Biochemist: The target is a maltose O-acetyltransferase domain protein from Selenomonadaceae, possibly just one domain of it: MKMDRSVFIYMGVYLYPPTFHGISIGKNTAINRNVILDWRDDVYIGNNVNISAEAAIYTGGHRINSTDFAYYSAPVRIEDRVWIGTRAMIMPGVTIGEGAVILPGAVVTQSVPPFSLVGGVPGKVIGTRQKDLTYDLTYRGWFL

The starting design is a 64-residue minibinder: SYSPEALDLFLKMFDSYSSAKSVDELEKALQKSLKEAKNSDFSDKEKRMVFSMSESLLDDAKNN

Predicted starting complex, target first:
Amino acid sequence: MKMDRSVFIYMGVYLYPPTFHGISIGKNTAINRNVILDWRDDVYIGNNVNISAEAAIYTGGHRINSTDFAYYSAPVRIEDRVWIGTRAMIMPGVTIGEGAVILPGAVVTQSVPPFSLVGGVPGKVIGTRQKDLTYDLTYRGWFL
Amino acid sequence: SYSPEALDLFLKMFDSYSSAKSVDELEKALQKSLKEAKNSDFSDKEKRMVFSMSESLLDDAKNN
Repeated sequence: MKMDRSVFIYMGVYLYPPTFHGISIGKNTAINRNVILDWRDDVYIGNNVNISAEAAIYTGGHRINSTDFAYYSAPVRIEDRVWIGTRAMIMPGVTIGEGAVILPGAVVTQSVPPFSLVGGVPGKVIGTRQKDLTYDLTYRGWFL
Repeated sequence: SYSPEALDLFLKMFDSYSSAKSVDELEKALQKSLKEAKNSDFSDKEKRMVFSMSESLLDDAKNN
């Protein structure tokens, strides 16, 4: 596990299970209360990311169409300045592009382009953000 | 699906979160957005999402 000292991990965050896969969490990133971080495969979380309360990041599961209910895992990558809303779910193998905003309750099953607004079940790109990133960040947890 | 007007409000609320310099400033901005949604022709689904976003952003600001 590699984690910058500026990372904030709130009470009740569930890390499942202890494994030899890596988790990396960048600078000024906040993981809020009751977030599930499933690191049965690699989890990368960039800088200035906010993961809101009760969100879940899954890297493992079982194939429902397999005759043996086969286990699979795939890494999750959350790029810089992503915001993940309350109770959103990120499924195995997804990359969330820089500056994306995941609306509360969205279930993200496919990778998301940078600076997109994503909502719904299943999550879909429903809008885009203006990418004029000329501002300096001065407040922890207040920037994308 | 969400109307273009609702999407604009969601983005405005997020811009308020990213630009606010204090929790009090953010709370005031989010209250204006909630009032805007209340006074709109938004569907119940759209109004519920405005509320959910407001809760999520404010909770993040208070905890970080």

Where does it sit?

Structural biologist: All the structures and rankings here are computed predictions, and none is an experimental measurement. The binder lays helices 1 and 3 against target loops and strands. The target offers a hydrophobic stretch made of W83, V101, L103, P104, L117 and I126, along with polar N50, S52 and T86 and charged R33 and R129.

Biochemist: Take the starting design as the current lead. What does the replacement N63→S do, at the end of binder helix 3?

Structural biologist: N63 only grazes target N32 and R33. The variant ranks about level, so it is not kept. Serine rests against target Y10 and makes a backbone hydrogen bond with it, to no evident benefit.

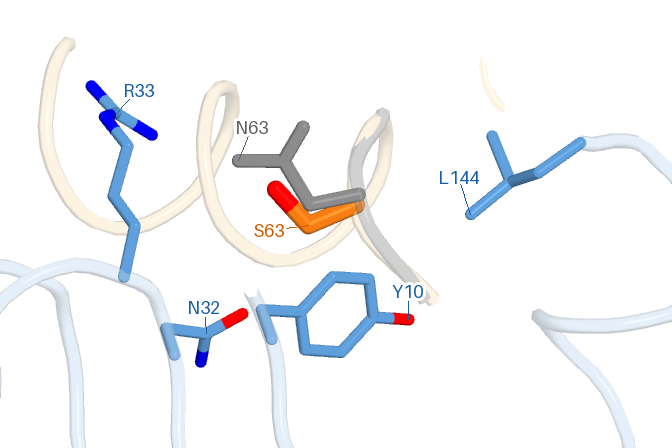
N63→S near target Y10, N32 and R33, with the old side chain gray, the new one orange and target residues blue. Each close-up shows one of several predicted models, with close polar atoms joined by dashes; only those that persist from model to model count as bonds in the text.

Biochemist: What about F14→V, in helix 1?

Structural biologist: F14 lies against target W83, V101 and R129. The ranking hardly moves, and phenylalanine stays. Valine still reaches target W83 and V101. Binder S56 and D60 lose contact with target W83, but new packing elsewhere, including binder L7 on target L117, may compensate.

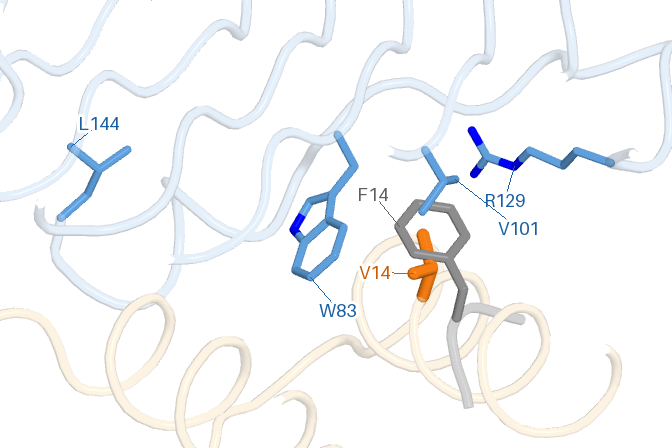
F14→V with target W83, V101 and R129.

Biochemist: And S18→E, a turn further along that helix?

Structural biologist: S18 has no consistent contact with the target. This variant ranks far higher and becomes the current lead. Glutamate forms a salt bridge with target R129, and binder N63 picks up contact with target Y10. The longer, negatively charged side chain probably reaches a positive partner that serine leaves unused.

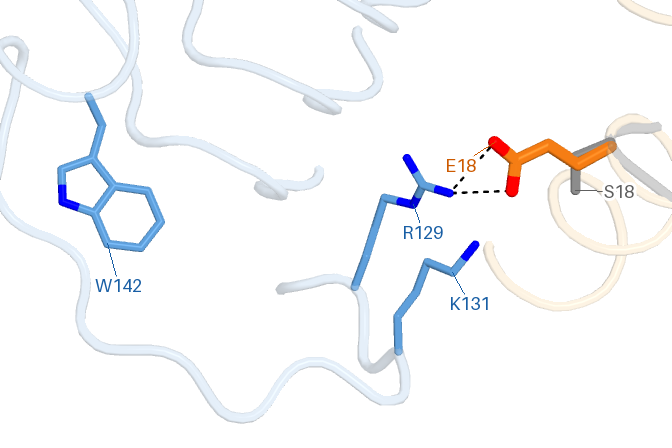
S18→E with target R129, K131 and W142.

Biochemist: How does L57→W fare in helix 3?

Structural biologist: L57 rests on target W83. With tryptophan, the design ranks far lower. The new ring scarcely meets target W83, which also loses its packing with binder M53 and its hydrogen bond with binder D60. The added bulk seems to unsettle the neighbors.

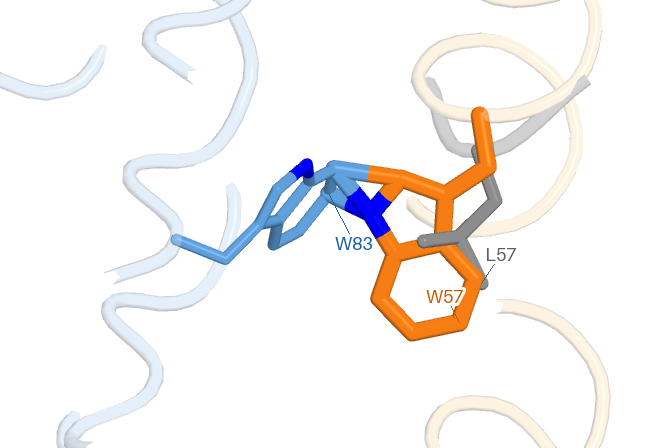
L57→W beside target W83.

Biochemist: What happens next door, with S56→L?

Structural biologist: Binder S56 sits against target W83 and hydrogen-bonds to target S52 and T86, including the T86 backbone. The variant ranks far lower. It has no reliably predicted placement, so its contacts cannot be read. Leucine lacks the hydroxyl and is probably too large for this polar spot.

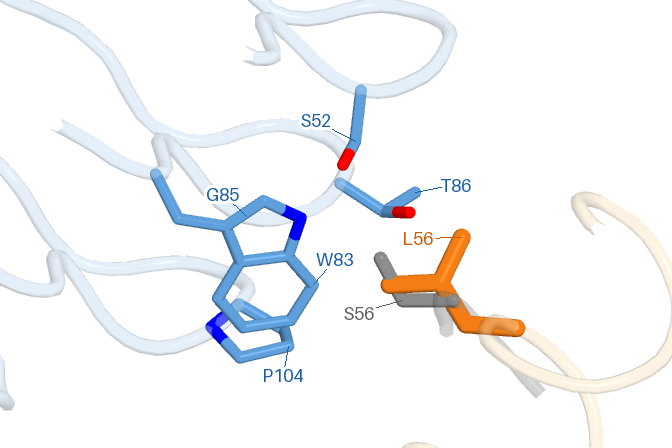
S56→L among target S52, W83, G85 and T86.

Biochemist: D60→N keeps the shape but removes a charge from helix 3. What follows?

Structural biologist: D60 touches target N50 and S52, and hydrogen-bonds to target S52 and W83. Asparagine ranks lower. It keeps the bond to target S52 but loses the one to W83. A carboxylate accepts hydrogen bonds at either oxygen, which may suit the serine hydroxyl and indole NH better than an amide does.

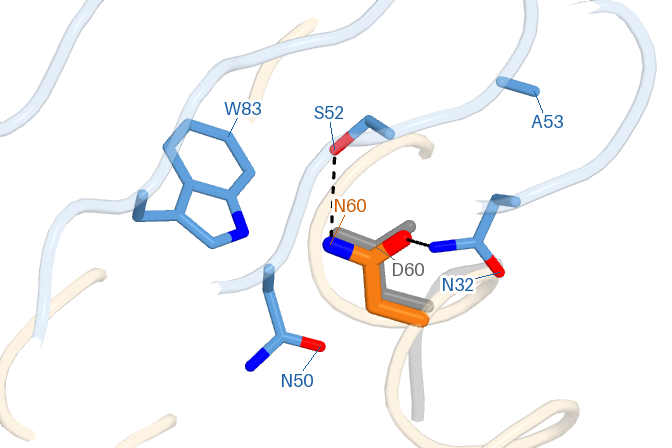
D60→N with target N32, N50, S52 and W83.

Biochemist: Back at binder position 57, what about L57→M?

Structural biologist: Leucine's partner is target W83, and this replacement ranks lower. Methionine still lies on that ring, but binder M53 no longer does. Leucine's compact, branched shape may leave its neighbor better placed.

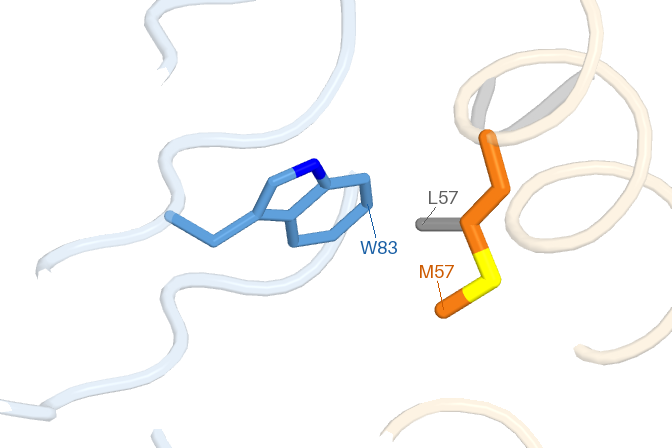
L57→M beside target W83.

Biochemist: What does Y2→L do in the binder's opening loop?

Structural biologist: Y2 leans on target I126. The result ranks far lower. Leucine also touches I126, and binder L7 gains target G127, but binder M49 comes away from target L103 and P104. The tyrosine may help set the angle of the whole binder, though the local contacts do not explain so large a drop.

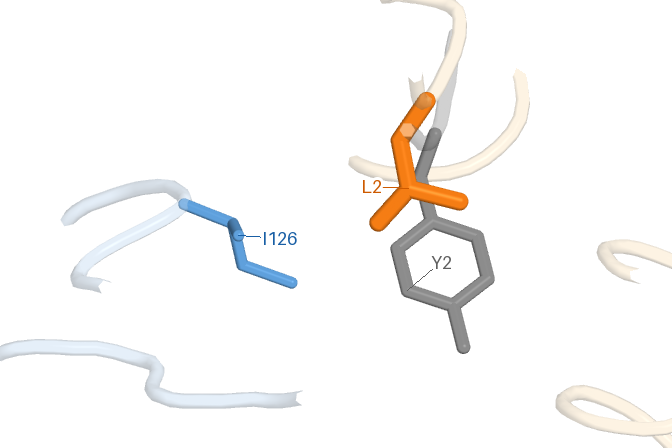
Y2→L beside target I126.

Biochemist: Suppose helix 3 takes a new charge, with S56→E?

Structural biologist: That removes the serine lying on target W83 and bonding to target S52 and T86. Glutamate ranks far lower, and no dependable arrangement of the complex emerges. Since both a greasy and a charged replacement fare badly, the position probably needs serine's small size along with its hydrogen bonding.

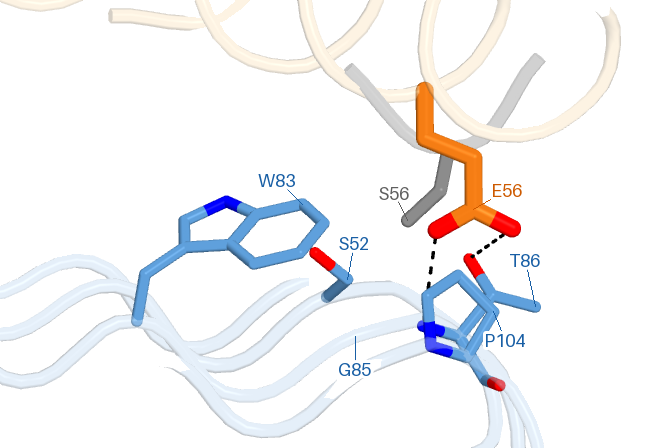
S56→E among target S52, W83, G85 and T86.

Biochemist: How does F14→V look now that the binder carries E18?

Structural biologist: F14 still contacts target W83, V101 and R129. Again the rank is essentially unchanged, and the current lead stands. Valine keeps W83 and V101 but gives up R129, which forms a salt bridge with binder D15. Binder L7 and Y17 add packing on target L117 and N50 respectively, perhaps offsetting the missing ring.

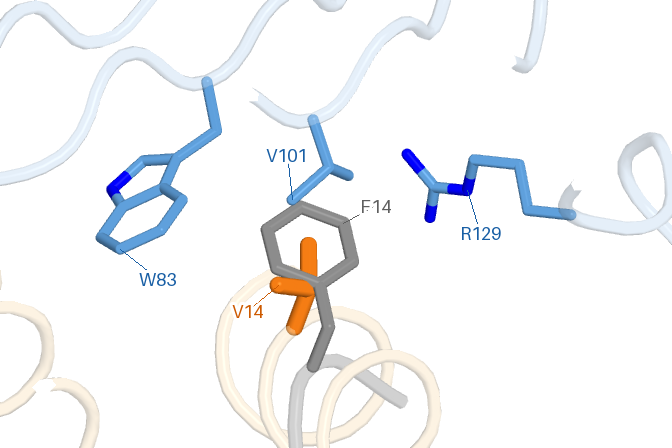
F14→V with target W83, V101 and R129.

Biochemist: And F14→M?

Structural biologist: The same ring goes, the one against target W83, V101 and R129. This variant ranks far lower, with no trustworthy pose to explain why. Valine is tolerated, so losing aromaticity cannot be the whole cause. One possibility is that flexible methionine defines the packing surface less well than either stiffer side chain.

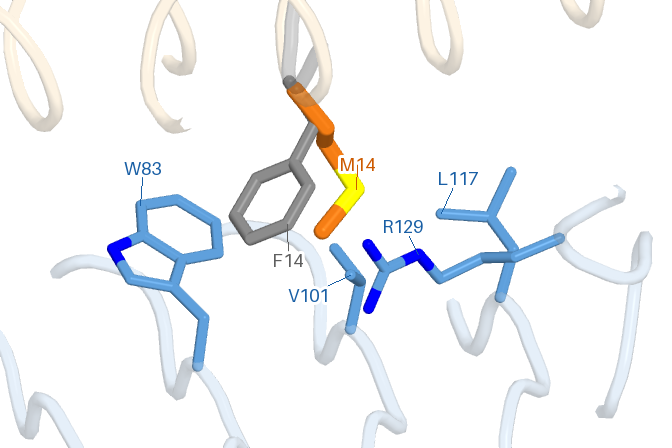
F14→M laid onto the earlier design's pose, with target W83, V101, L117 and R129.

Biochemist: Where does L57→F land?

Structural biologist: It replaces the leucine on target W83, and it ranks lower than the current lead. Phenylalanine keeps that contact, but binder M53 loses its own with W83. Tryptophan, methionine and phenylalanine all share this loss, which suggests that leucine best lets both binder residues use the target's ring.

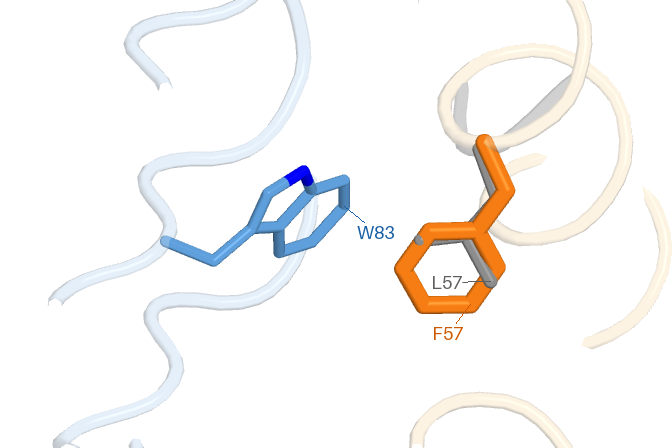
L57→F beside target W83.

Biochemist: What about S52→E, at the binder's own S52 in helix 3?

Structural biologist: That serine sits against target P104. The variant ranks higher and takes over as the current lead, carrying E18 with it. Glutamate preserves the proline contact and adds a salt bridge to target R87, the likely source of the gain.

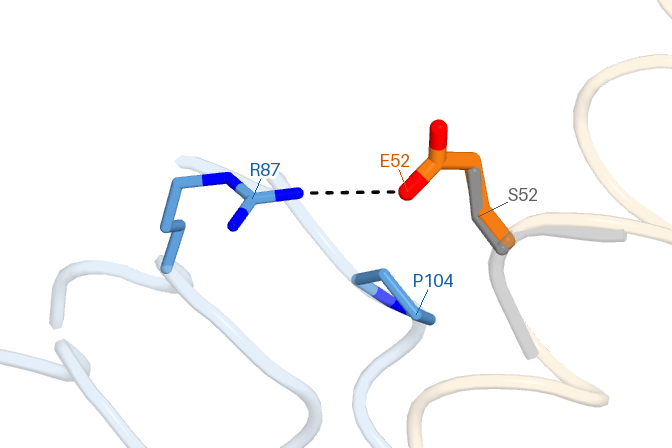
Binder S52→E with target R87 and P104.

Biochemist: In helix 1, what comes of Y17→H?

Structural biologist: Y17 hydrogen-bonds to target N50 and lies against target W83. Histidine ranks lower. It holds no lasting contact with the target, presumably because the shorter side chain cannot span the gap that tyrosine's ring and hydroxyl cover.

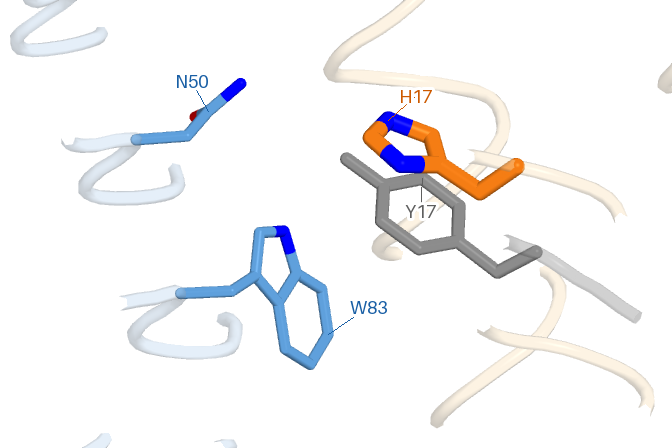
Y17→H with target N50 and W83.

Biochemist: What if M53→A shortens a side chain in helix 3?

Structural biologist: M53 packs against target W83 and L103. Shortened, it ranks far lower. Alanine merely brushes target P104. Binder F10 gains target V101, but binder L11, Y17 and E52 lose their respective links to target L117, N50 and R87. Methionine appears to fill a central hydrophobic space and so steady both helices.

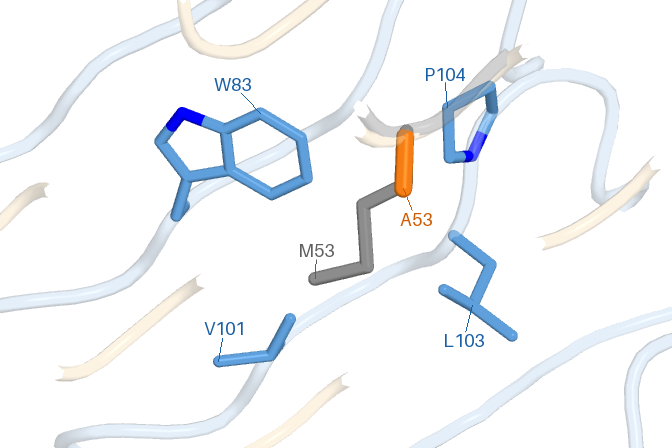
M53→A among target W83, V101, L103 and P104.

Biochemist: How does E18→D compare, with the same charge on a shorter chain?

Structural biologist: E18 makes the salt bridge to target R129. The aspartate variant ranks lower. Its side chain hardly reaches the arginine, so negative charge seems insufficient without the length to deliver it.

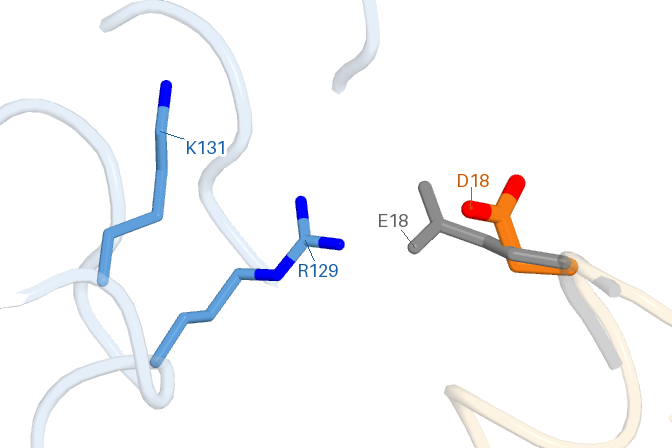
E18→D with target R129 and K131.

Biochemist: And E18→L, with no charge?

Structural biologist: Here too the glutamate paired with target R129 is replaced, and the design ranks lower. Leucine makes only glancing contact with the arginine, while binder F10 loses target L117 and binder Y17 loses target W83. Taken with serine and aspartate, this suggests that the position needs both reach and charge.

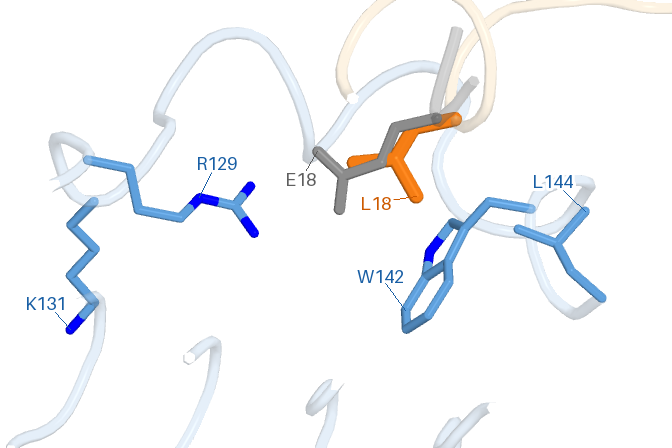
E18→L with target R129, K131, W142 and L144.

Biochemist: What does D59→H do in helix 3?

Structural biologist: D59 forms a salt bridge with target R33. The replacement ranks lower. Histidine loses the bridge and only skims target A53. Being mostly neutral, it is probably a poor substitute for an acid facing arginine.

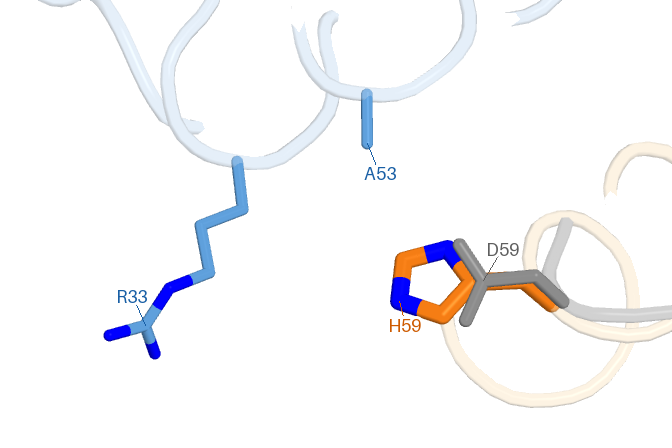
D59→H with target R33 and A53.

Biochemist: What if L7→A shortens a side chain in helix 1?

Structural biologist: L7 rests against target I126. Alanine ranks higher, and this variant becomes the current lead. It still touches I126, and binder F10 now reaches that residue too, although binder Y17 loses its packing on target W83. The smaller side chain may let the helix settle closer to the target's strand.

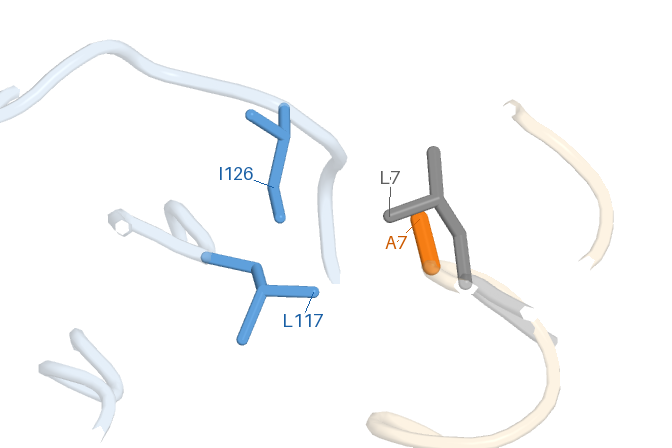
L7→A with target L117 and I126.

Biochemist: Which design comes out best overall?

Structural biologist: The one combining L7→A, S18→E and S52→E, which ranks far higher than the start and has a confidently predicted interface: SYSPEAADLFLKMFDSYESAKSVDELEKALQKSLKEAKNSDFSDKEKRMVFEMSESLLDDAKNN

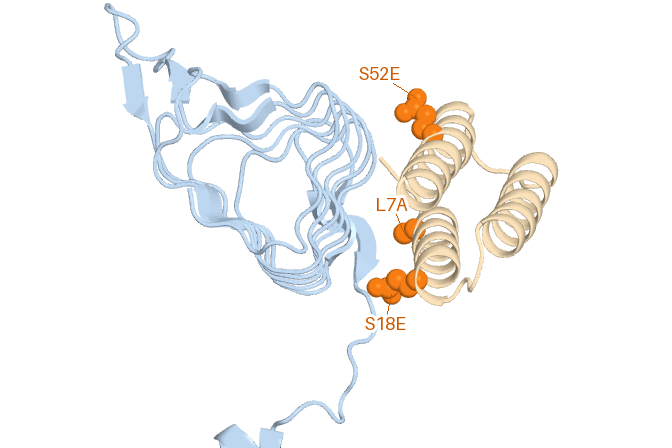
The whole final complex, with the target pale blue, the binder pale orange and the side chains that differ from the start as orange spheres.

Biochemist: So what does this target want from a binder?

Structural biologist: The predictions favor a closely fitted hydrophobic center. Binder M53 and L57 cover target W83, with M53 and M49 also on target L103 and P104. Binder F10 and L11 meet target L117, though they and M49 are never varied. Binder position 14 accepts phenylalanine or valine. Beside target I126, the binder does best with tyrosine at 2 and a small alanine at 7.

Among polar contacts, they favor binder S56 bonding to target S52 and T86, binder D60 to target S52 and W83, and binder Y17 to target N50. Acids suit the target's arginines: binder E18 for R129, binder D59 for R33 and binder E52 for R87, although that last bridge is not among the final model's steady contacts.

The binder changes they disfavor most are leucine or glutamate at 56, alanine at 53, tryptophan at 57, methionine at 14 and leucine at 2. They also weigh against methionine or phenylalanine at 57, shorter side chains at 17 or 18, and removing the charge at 18, 59 or 60.